# Designing a nanobody against VapC

The target is the tRNA(fMet)-specific endonuclease VapC from unclassified Acidobacteriota.

Target sequence: MSRALVLDTNVLVSAALKPESDLARIVEKVLLRQAPLYVCPSIVAEYREVLNRPKFRPKGLPPAWLPRLLQVAFHEPEPAPWPLEGLDPDDLVFLGLAKATGAVLVTGNLGHFPEAIREGVVVYTPGEYLKISA

Starting nanobody, numbered sequentially along the chain: QVQLVESGGGLVQAGGSLRLSCTASGYIFRVGASAWYRQAPGKERELVAAISRDGDTSYADSVKGRFTISRDNTKNTVSLQMDSLKPEDTAVYYCNALYVVFGDRGLYEFWGQGTQVTVSS

Backbone model:
């Protein structure tokens, strides 16, 4: 069983632009219950909003696996508001959910989650996550 | 046309062993993940064992330590070694292949027709 995870929305978008990405491996692990995925209502809403943007439709978004991913994911209540200010308030919910569940946060951009605001949440890129799950 | 074909099922005494095999035509197991599921009469189909495209294995708690999933990329097969079989392992066992890509389809999933495993007391 791989470490439980929370997925930053930008990883899903970035993967759509690079079809042979590490995220495809992660999604397979989640769909086969090899890795627990946590979501909450605001994160689910963000996934649907971002991945349904018209500019992504020629790239095959929303991906066919998204409904399956959300079906197998563990749906948690909205986490308590994060107490530290970050670069983007909309990103703080990912830290909150990862903290509340003990999951790692997976993002394509570590700079969105500066070390100073992580409060013990482990943050990995998709490639780093796969290395610890090997 | 993609076809997954299971073999190796049958009748066995409790405590015995069986090895299930799944051979693919029209699909290459190495590109994605694979799994074995099972379904007993009147029950929901359940995940028994999985192997990621990178070779990481996982098992349902009820079979951990007794079952071993493996993949042979040269023979294009996925196997399930089942040891210390119990009557509650009686079910139809299904081979599953799962390959996530981004783009037009986004997802390839294939199922075999199943092979019966019966474990007698």
């Amino acid at each position: 069983m791989s470490r439980a995870l929370v997925l930053d929305t930008n990883v899903l978008v970035s993967a759509a632009l690079k079809p042979e990405s590490d995220l495809a491996r992660i999604v397979e692990k989640v769909l086969l219950r090899q890795a627990p995925l946590y979501v909450c209502p605001s994160i689910v809403a963000e996934y649907r909003e971002v991945l349904n943007r018209p500019k992504f439709r020629p790239k095959g978004l929303p991906p066919a696996w998204l409904p399956r991913l959300l079906q197998v994911a563990f749906h948690e209540p909205e986490p308590a508001p994060w107490p530290l200010e970050g670069l983007d308030p909309d990103d703080l919910v990912f830290l909150g959910l990862a903290k509340a569940t003990g999951a790692v946060l997976v993002t394509g951009n570590l700079g969105h989650f500066p070390e100073a605001i992580r409060e013990g949440v482990v943050v990995y890129t998709p490639g780093e996550y796969l290395k610890i799950s090997a | 046309q993609v076809q997954l074909v299971e073999s190796g099922g049958g009748l066995v005494q409790a405590g015995g062993s069986l090895r299930l095999s799944c051979t693919a035509s029209g699909y290459i197991f190495r590109v994605g993940a694979s799994a074995w599921y099972r379904q007993a009469p009147g029950k929901e189909r359940e995940l028994v064992a999985a192997i990621s495209r990178d070779g990481d294995t996982s098992y349902a708690d009820s079979v951990k330590g007794r079952f071993t999933i493996s993949r042979d990329n040269t023979k294009n097969t996925v196997s399930l070694q089942m040891d210390s079989l119990k009557p509650e392992d009686t079910a139809v066992y299904y081979c599953n292949a799962l390959y996530v890509v981004f783009g037009d389809r986004g997802l390839y999933e294939f199922w075999g027709q199943g092979t019966q495993v019966t474990v007698s007391s």

All structures and outcomes here are computed predictions of the binding interface, not measurements.

## Design 1

With the starting nanobody as the baseline, what does D56->N in CDR2 do?

Prediction: It is very harmful. D56 forms a salt bridge with target K29 and a backbone hydrogen bond to target Q34, while the mutant has no reliable pose. Asparagine is similar in size but neutral, so the charge probably matters.

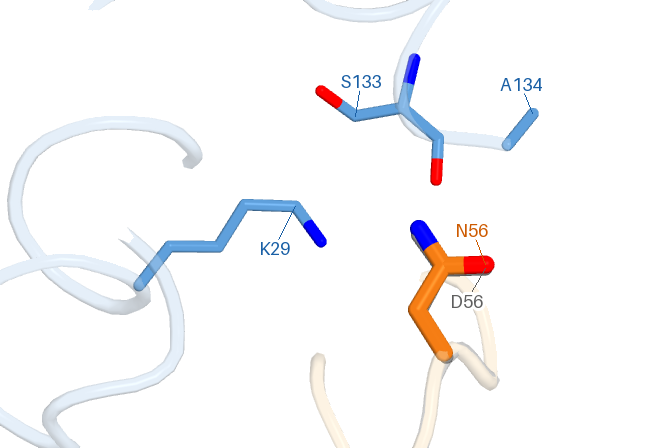
D56->N is overlaid on the earlier pose near target K29, with the old side chain gray, the new one orange and target residues blue. Each close-up shows one of several predicted models, with close polar atoms joined by dashes; the text counts only contacts that most of the models share.

## Design 2

How do F102->Y and D104->G in CDR3 fare together?

Prediction: They come out ahead and become the baseline. F102 lies against a largely hydrophobic target patch including A16, P19, L23 and W65, but neither Y102 nor position 104 makes lasting contact. The nanobody shifts, giving its R30 a salt bridge with target E20 and bringing its A33 against target L32. These gains may outweigh the losses, though neither mutation can be credited alone.

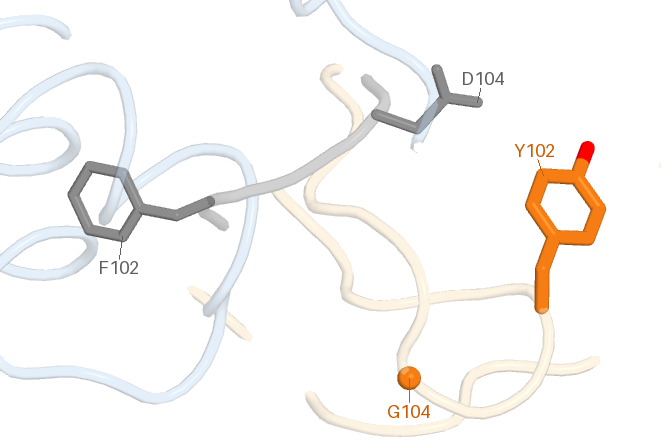
F102->Y and D104->G are shown in the new pose, with no target residue close enough to draw.

## Design 3

What follows from R30->K and A33->N in CDR1, with G104->D and L107->I in CDR3?

Prediction: The design scores below the baseline. In a shifted pose, N33 hydrogen-bonds to target E28, I107 trades target E28 for L31, W65 and R68, and D104 makes no stable contact. K30 loses the salt bridge to target E20, and framework Y37 loses its hydrogen bond to target R68, which may explain the decline.

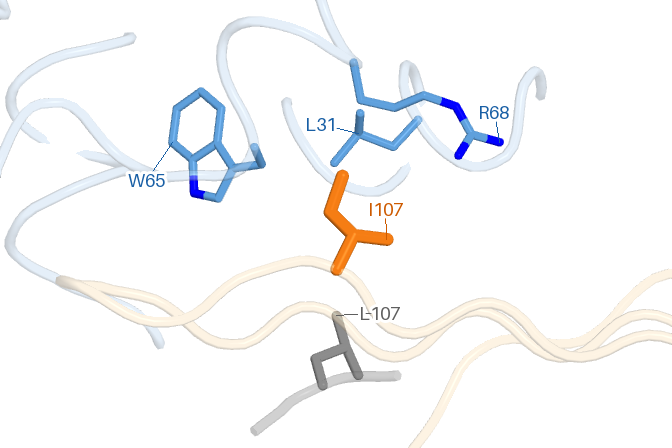
L107->I is shown beside target L31, W65 and R68.

## Design 4

What is the effect of S58->T in CDR2?

Prediction: The mutation is harmful. Threonine keeps the hydrogen bond to target Q34 but no longer packs against it, and framework L47 loses touch with target L32. The extra methyl group may hinder a close fit.

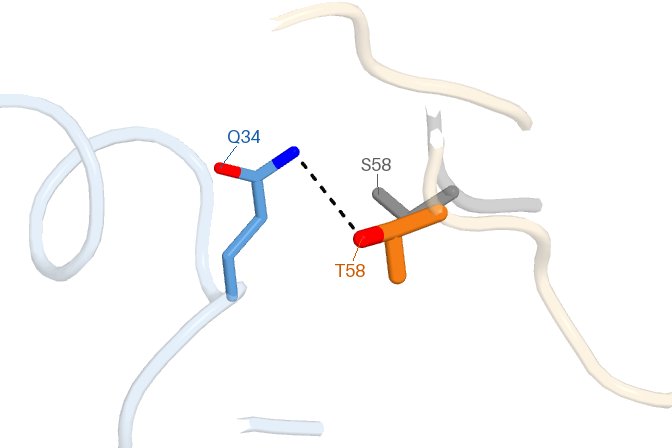
S58->T is shown beside target Q34.

## Design 5

How does R105->G in CDR3 compare with the baseline?

Prediction: It is helpful and is carried forward. R105 only grazes target P58, whereas G105 forms backbone-to-backbone hydrogen bonds with target A16 and A64. The pose shifts, restoring the nanobody's contacts from L98 to target L32 and from V100 to target E28, although its R30 leaves target E20. Glycine's small size and flexibility probably let the loop settle closer.

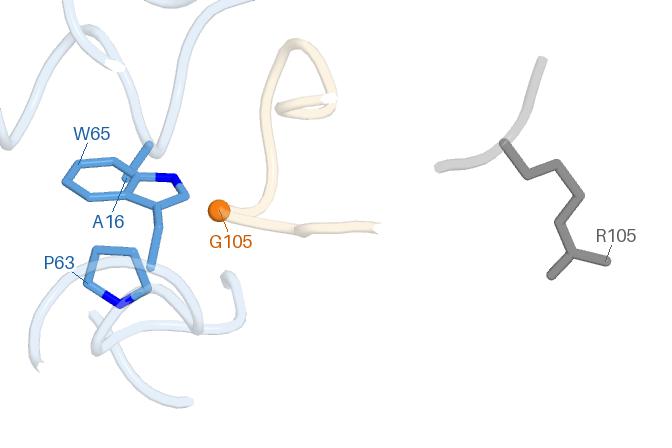
R105->G is shown near target A16, P63 and W65.

## Design 6

What happens with A50->H, S52->N and D54->Q in CDR2, plus E109->W in CDR3?

Prediction: The design falls far behind, with no dependable pose. In the baseline, D54 and E109 form salt bridges with target R25 and R68, A50 rests against target L32 and Q34, and S52 is peripheral. Lost charges or added bulk could be responsible.

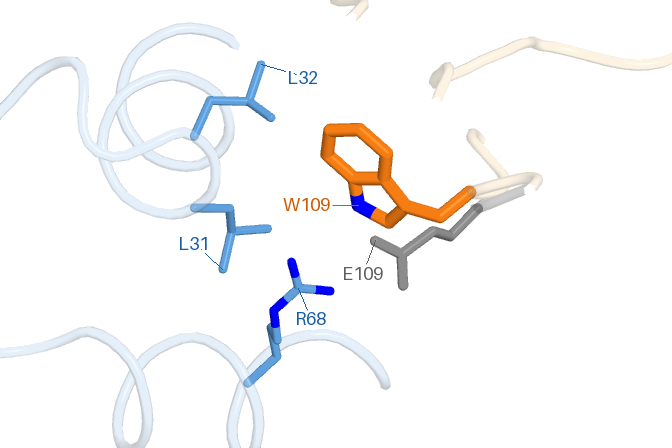
E109->W is overlaid on the earlier pose near target L31, L32 and R68.

## Design 7

What about D54->L and D56->L in CDR2, with Y99->F and E109->T in CDR3?

Prediction: This scores far below the baseline and cannot be placed with confidence. Y99 only brushes target E28, but the other mutations remove the acidic partners of target R25, K29 and R68, the likelier cause.

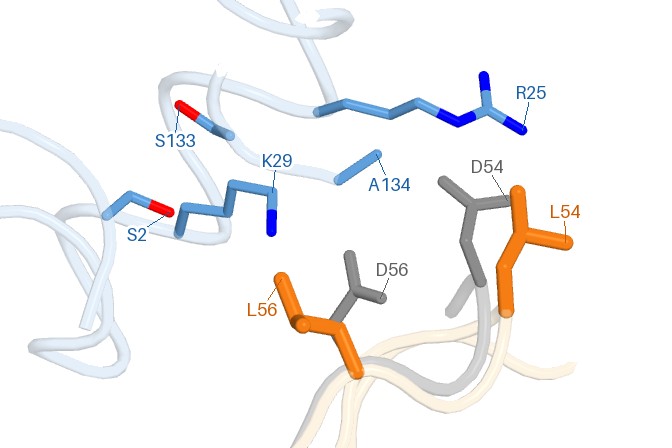
D54->L and D56->L are overlaid on the earlier pose near target R25 and K29.

## Design 8

What does L98->W in CDR3 do?

Prediction: It comes out far behind. L98 sits against target L31 and L32, while tryptophan contacts L31 and W65. The nanobody moves, gaining salt bridges to target E20, but its V100 leaves target E28 and its Y102 leaves target P19. In this baseline, the large ring seems to fit only at the expense of other CDR3 contacts.

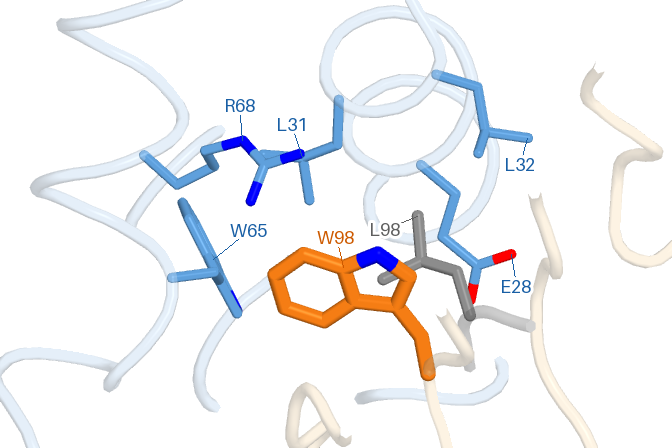
L98->W is shown among target E28, L31, L32, W65 and R68.

## Design 9

How does S52->P in CDR2 fare with Y99->L, Y102->R and G103->A in CDR3?

Prediction: The set is harmless, scoring about level, and the baseline stays. P52 packs against target L32 and Q34, while the mutated CDR3 residues lose their contacts, including Y102's with target P19 and G103's backbone bond with target K18. In the shifted pose, the nanobody's R30 regains target E20 as its D54 loses target R25, so gains and losses may cancel.

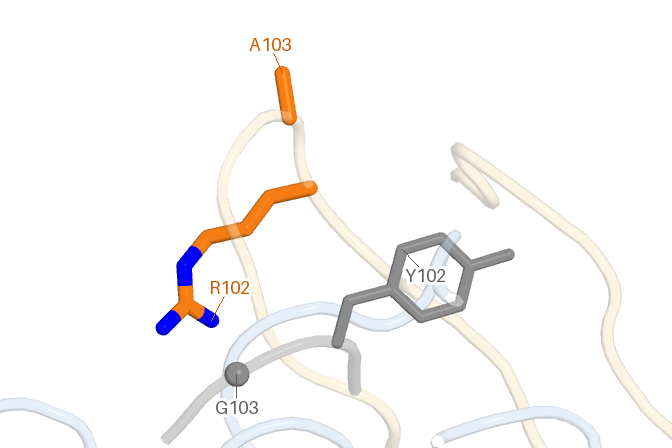
Y102->R and G103->A are shown in the new pose, with no target residue close enough to draw.

## Design 10

What comes of A33->L in CDR1, A50->N in CDR2, and G103->Q and G104->L in CDR3?

Prediction: Together they are very harmful, leaving the pose uncertain. The baseline's alanines lie against target L32, and its glycines bond to the backbone of target K18 and A16. Larger side chains may crowd these close approaches.

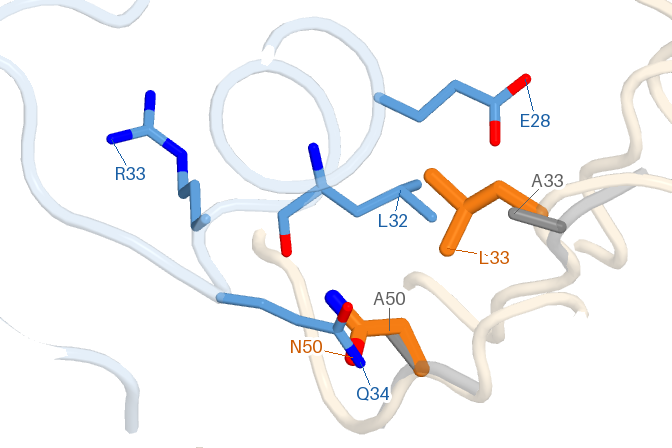
A33->L and A50->N are overlaid on the earlier pose near target E28, L32, R33 and Q34.

## Design 11

What results from S34->G in CDR1, T57->D in CDR2, and L98->W and V101->R in CDR3?

Prediction: The design scores far above the baseline and replaces it. W98 packs against target L31, W65 and R68, and in the shifted pose the nanobody's R53 gains hydrogen bonds involving backbone atoms with target P19 and E28. G34, D57 and R101 make little or no contact. Since L98->W alone is very harmful, its companions evidently matter. G34 might make room for the ring, but the contacts do not establish this.

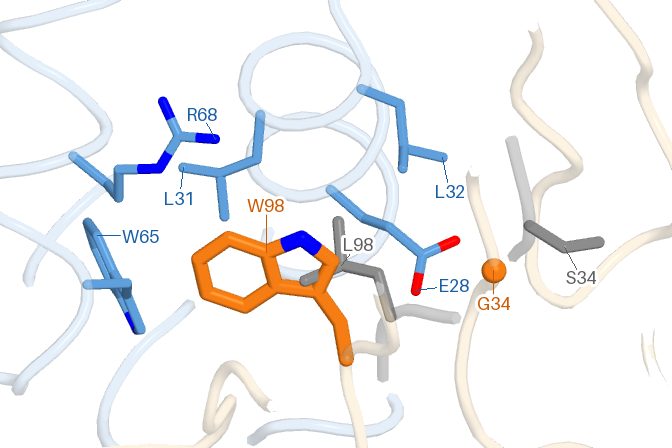
L98->W and S34->G are shown near target E28, L31, L32, W65 and R68.

## Design 12

How do G32->D in CDR1, I51->T and R53->I in CDR2, and V100->T in CDR3 perform?

Prediction: They fall far behind, and no trustworthy pose emerges. Isoleucine cannot replace R53's salt bridge with target E28, and D32 may bring a like charge near that glutamate. T100 adds polarity where valine meets target P19, while I51 has little contact to lose. The individual effects cannot be separated.

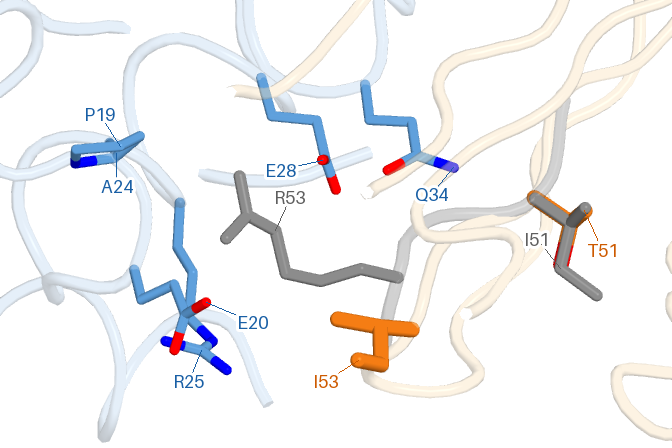
R53->I and I51->T are overlaid on the earlier pose near target P19, R25, E28 and Q34.

## Design 13

What happens with A35->F in CDR1, D56->Y in CDR2, and G104->W and E109->Y in CDR3?

Prediction: The combination is very harmful and yields no reliable pose. Aromatic rings replace the acidic partners of target K29 and R68, along with small residues that skim target L32, G60 and A64. Both lost charge and crowding are plausible causes.

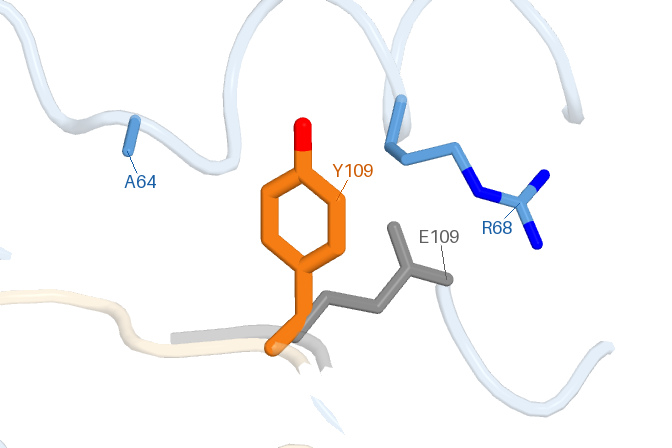
E109->Y is overlaid on the earlier pose near target A64 and R68.

## Design 14

What about D54->Y in CDR2 with G106->Q, L107->M and E109->P in CDR3?

Prediction: The design scores far below the baseline, its placement uncertain. It gives up the salt bridges to target R25 and R68 and alters L107, which lies against target E28 and W65. Replacing the lightly contacting G106 and adding a proline may also reshape the loop.

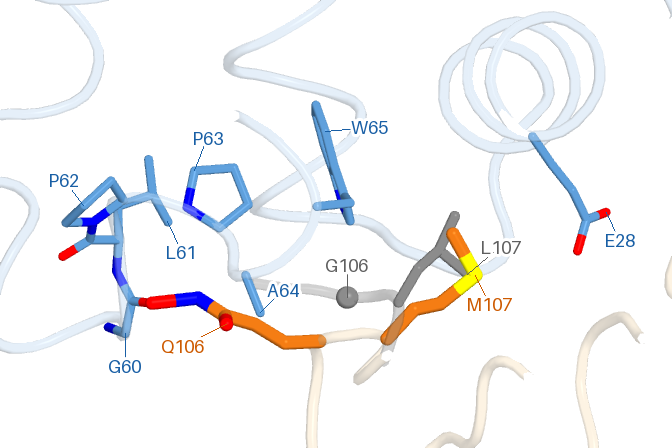
L107->M and G106->Q are shown near target E28, P63, A64 and W65.

## Design 15

How does R53->P in CDR2 fare alongside Y102->W, G105->K and L107->F in CDR3?

Prediction: This comes out far behind, without a dependable pose. Proline has neither R53's charge nor its backbone NH for engaging target E28. The other mutations add bulk where the baseline meets target P19 and W65, so several causes are possible.

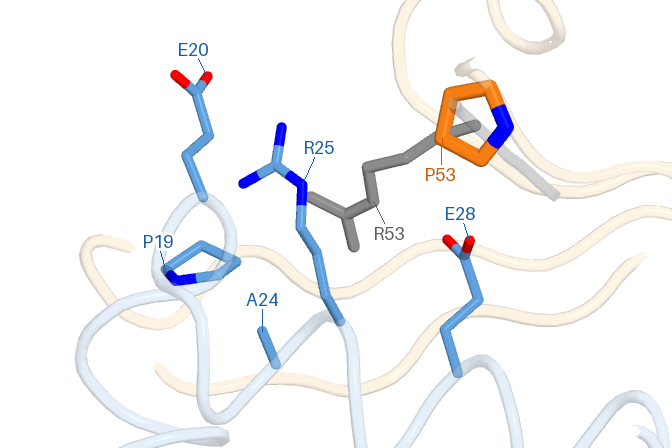
R53->P is overlaid on the earlier pose near target P19, R25 and E28.

## Design 16

What is the effect of W98->V in CDR3?

Prediction: It is very harmful. Tryptophan spans target L31, W65 and R68, whereas valine only grazes target E28, L31 and L32. A backbone hydrogen bond gained between the nanobody's A50 and target Q34 does not compensate. This baseline appears to depend on the large ring.

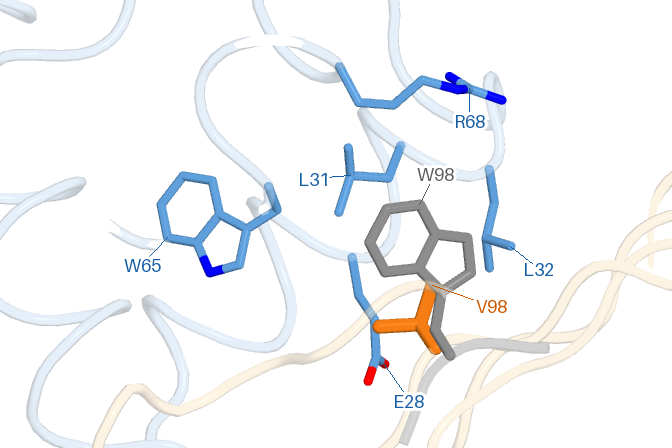
W98->V is shown among target E28, L31, L32, W65 and R68.

## Design 17

What does G34->P in CDR1 do?

Prediction: The mutant scores far below the baseline. Position 34 loses only a faint contact with target L32, while the nanobody's L47 gains packing there and its Y102 hydrogen-bonds to target E20. The contacts do not explain the drop, though proline may strain the backbone.

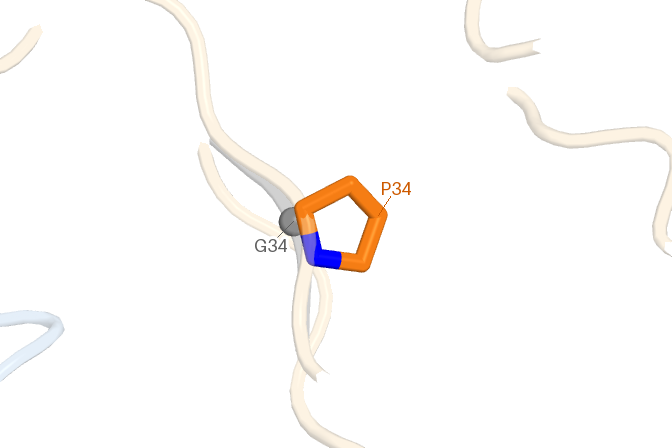
G34->P is shown with no target residue close enough to draw.

## What the predictions favor

Design 11 is the best overall, scoring far above the start with a confidently predicted interface. It carries S34->G, T57->D, L98->W, V101->R, F102->Y, D104->G and R105->G.

Its sequence: QVQLVESGGGLVQAGGSLRLSCTASGYIFRVGAGAWYRQAPGKERELVAAISRDGDDSYADSVKGRFTISRDNTKNTVSLQMDSLKPEDTAVYYCNAWYVRYGGGGLYEFWGQGTQVTVSS

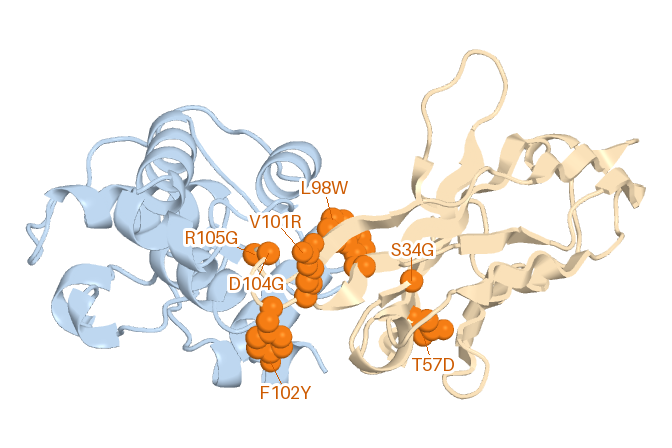
The final complex shows the target in pale blue and the nanobody in pale orange, with mutated side chains as orange spheres.

The predictions favor complementary charges: nanobody D56 for target K29, R53 for target E28, D54 for target R25 and E109 for target R68. Only D56 is tested alone, and design 9 loses the D54 salt bridge without a net penalty.

They also favor hydrophobic packing, with nanobody W98 against target L31, W65 and R68, L107 against target W65, and V100 and Y102 against target P19. Tryptophan at 98 is favored only with its accompanying mutations. Small nanobody residues suit the close approaches: A33 and A50 at target L32, S58 at target Q34, and G105 bonding through its backbone to target W65.

On these predictions, avoid neutralizing the nanobody's D56, branching position 58, shrinking W98 to valine or putting proline at 34. Sets of mutations that strip several interface charges or add bulk at several close contacts also fare poorly.